# Designing an antibody against a DUF7673 protein

This site poses a problem of mixed chemistry: an N-terminal strand and nearby helices and loops offer hydrophobic side chains interspersed with charged and polar ones. How should an antibody cover both kinds of surface?

The target is a DUF7673 domain-containing protein from Gammaproteobacteria: MEIIINHRELAASTCIPESMKETLAVALQYCLKVAVSQDTSGARVVAQGLLSAYNGQRFQFNVSDLALLDAVLCENLLDVFRLRHLGREPHMLILNGGAVFEHLALVWGLEGQRGES

The starting binder is an antibody Fv: VH: QVQLVQSGAEVKKPGSSVKVSCKASGGSLINYLVGWVRQAPGQGLEWVGSVLFFFEAANYARKFQGRVTITADKSSNIAYMELTSLRFEDTAVYYCARTRDSDDDDLVIRNYVAFGVWGQGTTVTVSS VL: QSALTQPPSASGSPGQSVTISCTGTYNDVEDIDYVSWYQQHAGKVPKLMIFETNKRPSGVPDRFSGSKSGNTASLTVSGLQAEDEADYYCSSLDWSKQRLVFGGGTKLTVL

All structures and effects on binding here are computed, not measured. Binder residues are marked heavy or light and numbered sequentially along each chain; unmarked residues belong to the target. Each mutant is built on the running best and compared with it.

## 1. Heavy V108->D

A quick check on heavy V108->D: predicted gain, loss or wash?

Result: a loss. In CDR-H3, the valine pairs its backbone with M1 and I3 and rests against E2. Aspartate trades all this for a backbone hydrogen bond to Q29. It probably favors strand pairing less than valine does, and its charge may be unwelcome near E2. The starting design stays.

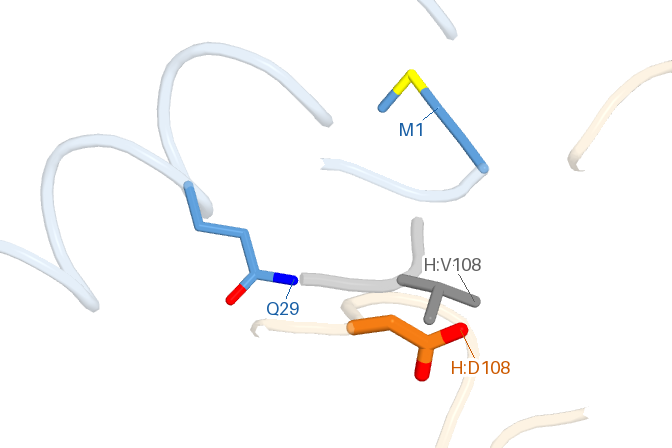
Heavy V108->D near M1 and Q29, with the old side chain gray, the new one orange and target residues blue. The close-ups each come from a single predicted structure, whose polar contacts are dashed; the text follows the consensus of the predictions, so the two can differ.

## 2. Heavy L107->F

Does heavy L107->F leave binding intact?

Result: yes, predicted binding is essentially unchanged. This CDR-H3 leucine lies against M1, I3 and K33. Phenylalanine keeps those partners and reaches L32, so the spot appears to accept a larger hydrophobe without rewarding it. The swap is not kept.

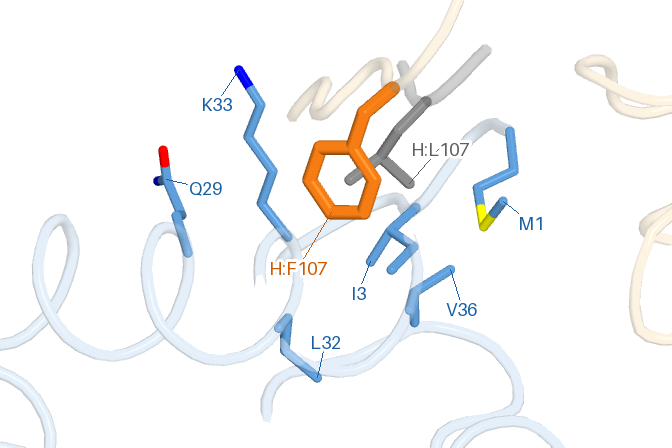
Heavy L107->F among M1, I3, Q29, L32, K33 and V36.

## 3. Heavy F54->I

How does binding shift, if at all, with heavy F54->I?

Result: it is predicted to shift upward. In CDR-H2, phenylalanine touches M1 and H103, whereas isoleucine touches M1 and V36. Next door, heavy F55 gives up I3 but gains L32 and a backbone hydrogen bond to H103, and heavy E56 now meets H103. The smaller side chain may let the loop settle better against the helices. This mutant becomes the running best.

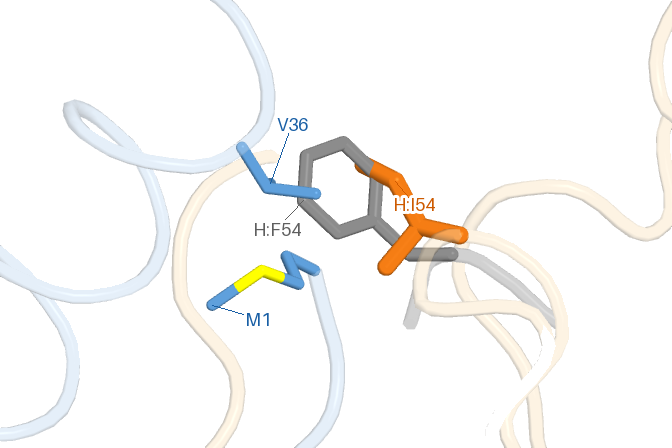
Heavy F54->I beside M1 and V36.

## 4. Heavy F55->L

Is heavy F55->L a gain, a loss or a wash?

Result: a large predicted loss, with no reliable placement of the binder. The CDR-H2 phenylalanine nestles among M1, L32, V36, V100 and H103. Leucine is also hydrophobic, but presumably cannot fill that space as a broad ring does. Phenylalanine stays.

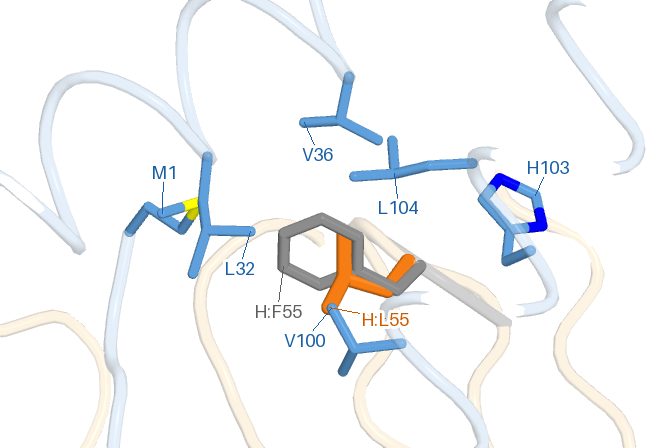
Heavy F55->L, overlaid on the earlier pose, with M1, L32, V36, V100, H103 and L104.

## 5. Heavy V108->P

Does binding survive heavy V108->P?

Result: no, it is predicted to suffer badly, and the complex cannot be modelled with confidence. The valine's backbone hydrogen-bonds to M1, I3 and Q29. Proline has no amide hydrogen to donate and restricts the backbone, which probably disrupts this arrangement. The swap is dropped.

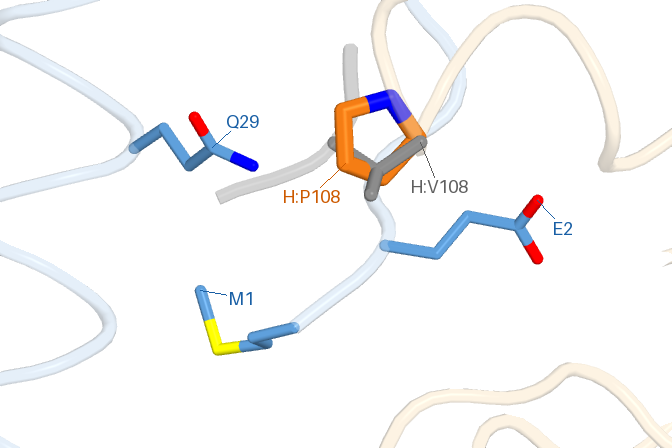
Heavy V108->P, overlaid on the earlier pose, near M1, E2 and Q29.

## 6. Heavy A58->Y and heavy D106->F

Which way does binding move with heavy A58->Y and heavy D106->F?

Result: sharply downward in the prediction. In CDR-H2, tyrosine only grazes N96, much as alanine does. In CDR-H3, phenylalanine keeps the backbone bond to M1 and touches S37, but forfeits aspartate's salt bridge with K33. Heavy I54 and heavy F55 also lose V36. The missing charge pair is a plausible cause, though neither swap is tested alone. Neither is kept.

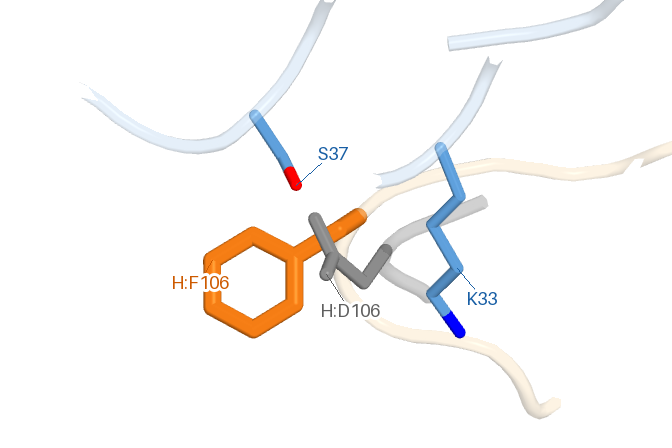
Heavy D106->F near K33 and S37.

## 7. Heavy L33->I

Gain, loss or wash for heavy L33->I?

Result: a predicted gain. Both CDR-H1 side chains lie against I4, and the swap actually costs a backbone hydrogen bond to E2. Elsewhere, heavy F55 reaches L104 and heavy A58 forms a backbone hydrogen bond to N96. The benefit may therefore come from a subtle reseating of CDR-H2. This is the new running best.

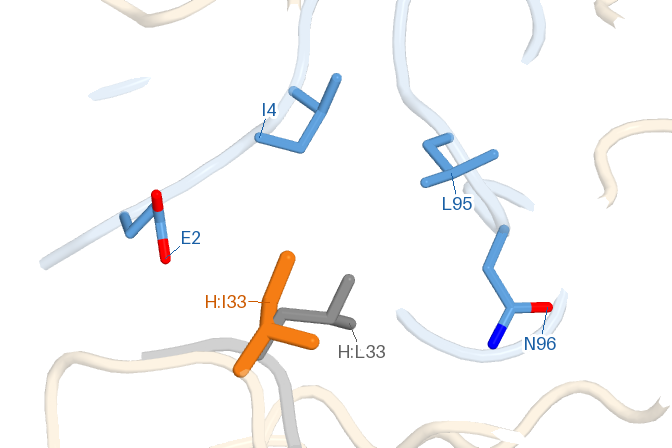
Heavy L33->I with E2, I4, L95 and N96.

## 8. Heavy R110->V and light D33->S

Do heavy R110->V and light D33->S leave binding intact?

Result: no, modelled binding is far weaker. In CDR-H3, valine keeps the backbone pairing with I5 and touches I4, but cannot replace arginine's salt bridge with E2. In CDR-L1, serine hydrogen-bonds to R8, whereas aspartate bonds to H7. Leaving E2 without its positive partner is likely costly, but the effects cannot be separated. Both swaps are dropped.

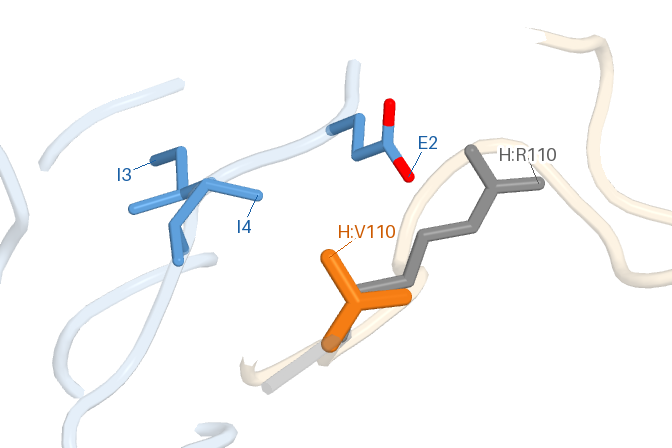
Heavy R110->V beside E2, I3 and I4.

## 9. Heavy L52->I and heavy I109->L

How does binding respond to heavy L52->I with heavy I109->L?

Result: it is predicted to strengthen. Heavy position 52, in CDR-H2, only skims the target with either residue. In CDR-H3, the new leucine keeps I5, A25 and V26 while releasing I3 and Q29. These contacts do not explain the gain, and neither swap can take sole credit. Both join the running best.

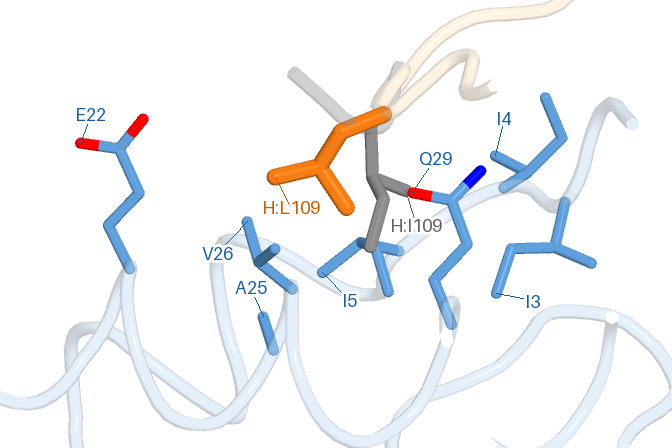
Heavy I109->L among I3, I4, I5, E22, A25, V26 and Q29.

## 10. Heavy A58->I and light Y34->W

Are heavy A58->I and light Y34->W together a gain, a loss or a wash?

Result: a large predicted loss. Isoleucine preserves the backbone hydrogen bond to N96. In CDR-L1, tyrosine sits against H7, but tryptophan finds no lasting partner. Hydrogen bonds from heavy N31 to M1 and from heavy T99 to E2 also vanish. Added bulk at either position may shift the binder along the strand. Neither swap is kept.

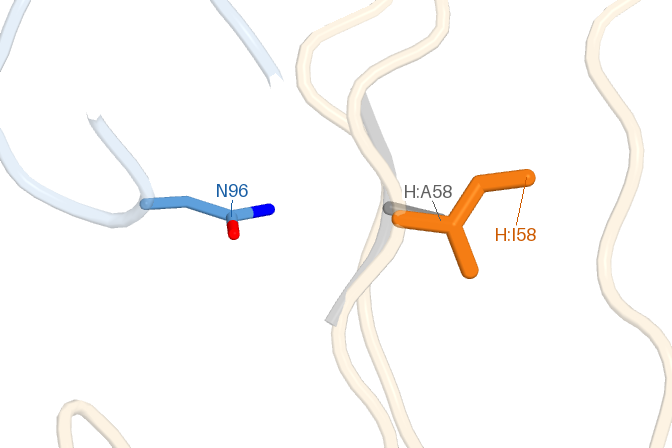
Heavy A58->I next to N96.

## 11. Heavy Y112->K

Does binding hold up with heavy Y112->K?

Result: no, it is predicted to fall steeply. Either residue merely brushes I4, so direct contact does not explain this. Farther away, heavy N31 loses its hydrogen bond to M1, heavy T99 its bond to E2, and heavy F55 its contact with M1. Tyrosine may support the shape of CDR-H3. It stays.

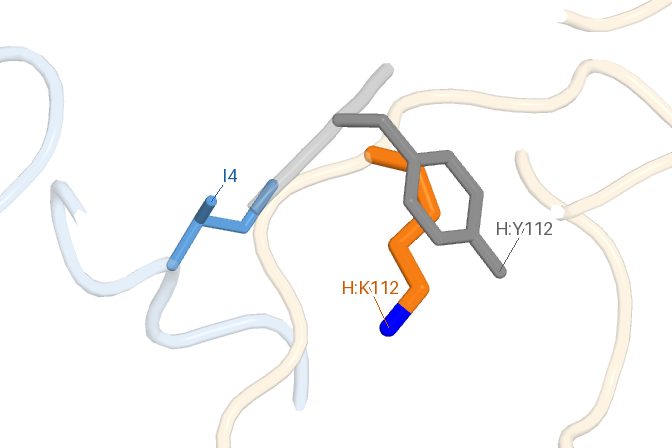
Heavy Y112->K near I4.

## 12. Light D33->N

What shift in binding, if any, follows light D33->N?

Result: a predicted shift downward. In the running best, aspartate hydrogen-bonds to H7 and forms a salt bridge with R8. Asparagine, similar in size but neutral, loses both, and light I32 loses its backbone bond to R8. The negative charge seems to be what matters, and aspartate is retained.

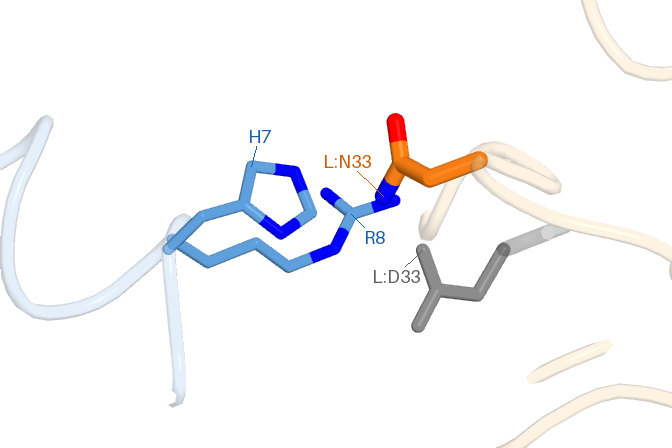
Light D33->N beside H7 and R8.

## 13. Heavy I33->R and heavy V108->N

Gain, loss or wash with heavy I33->R and heavy V108->N?

Result: a large predicted loss, with no dependable model of the complex. The isoleucine lies against E2 and I4, where a long, charged arginine may not fit. The valine by now only grazes Q29, though it may still shape CDR-H3. Either swap could be responsible, and both are dropped.

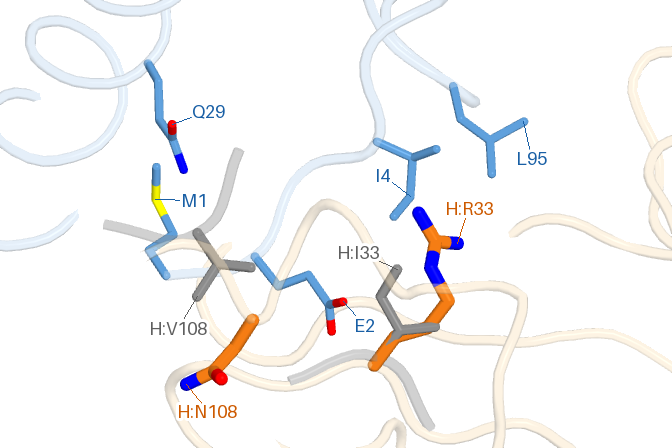
Heavy I33->R and heavy V108->N, overlaid on the earlier pose, with M1, E2, I4, Q29 and L95.

## 14. Heavy F55->V

Does heavy F55->V preserve binding?

Result: no, predicted binding is much weaker. Valine keeps M1, V36 and H103 but cannot reach I3, L32, V100 or L104. Neighboring heavy A57 also loses its backbone bond to N96. As with leucine, a smaller side chain seems to underfill the pocket. The swap is not kept.

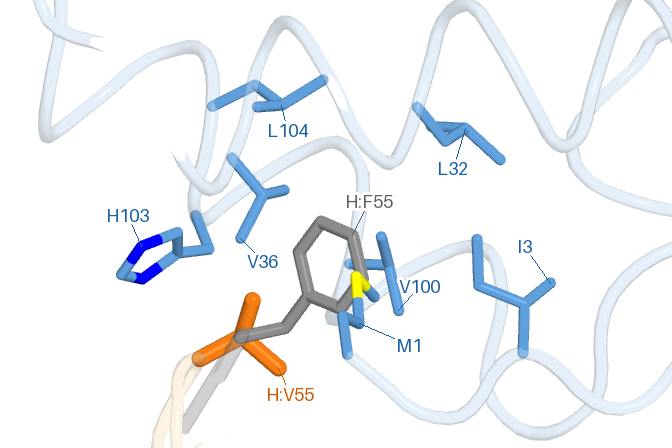
Heavy F55->V among M1, I3, L32, V36, V100, H103 and L104.

## The best design

The best design, from mutant 9, carries heavy L33->I, L52->I, F54->I and I109->L. It is predicted to bind far better than the start, with a confidently modelled interface.

Its sequence is: VH: QVQLVQSGAEVKKPGSSVKVSCKASGGSLINYIVGWVRQAPGQGLEWVGSVIFIFEAANYARKFQGRVTITADKSSNIAYMELTSLRFEDTAVYYCARTRDSDDDDLVLRNYVAFGVWGQGTTVTVSS VL: QSALTQPPSASGSPGQSVTISCTGTYNDVEDIDYVSWYQQHAGKVPKLMIFETNKRPSGVPDRFSGSKSGNTASLTVSGLQAEDEADYYCSSLDWSKQRLVFGGGTKLTVL

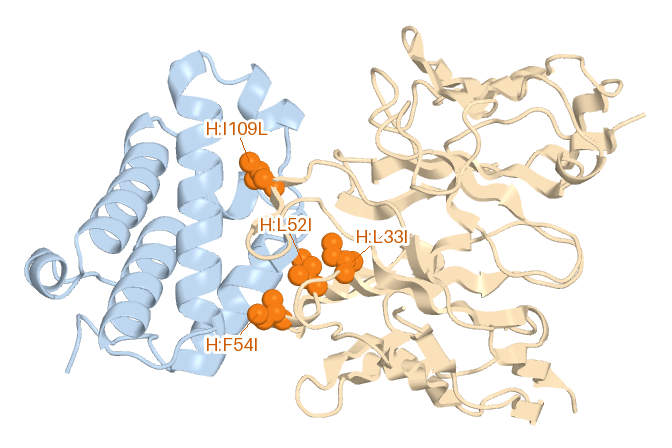
The final complex, with the target pale blue, the binder pale orange and side chains that differ from the start as orange spheres.

## What this target wants

The predictions favor a large aromatic residue at heavy 55, filling the pocket formed by M1, I3, L32, V36, V100, H103 and L104. They favor branched aliphatic residues around it and along the strand: isoleucine at heavy 54 against M1 and V36, and at heavy 33 against I4. Heavy L109 covers I5, A25 and V26, while light W95 covers I4, I5, N6 and L95.

Charged target residues are best met with opposite charges: light D33 for R8 and, on the evidence of paired swaps only, heavy R110 for E2 and heavy D106 for K33.

The predictions argue against shrinking heavy F55, neutralizing light D33, putting aspartate or proline at heavy 108, or replacing heavy Y112 with lysine. Extra bulk at heavy 58 or light 34 is also suspect, though never tested alone. Every predicted gain here comes from exchanging hydrophobic shapes while leaving the charged residues in place.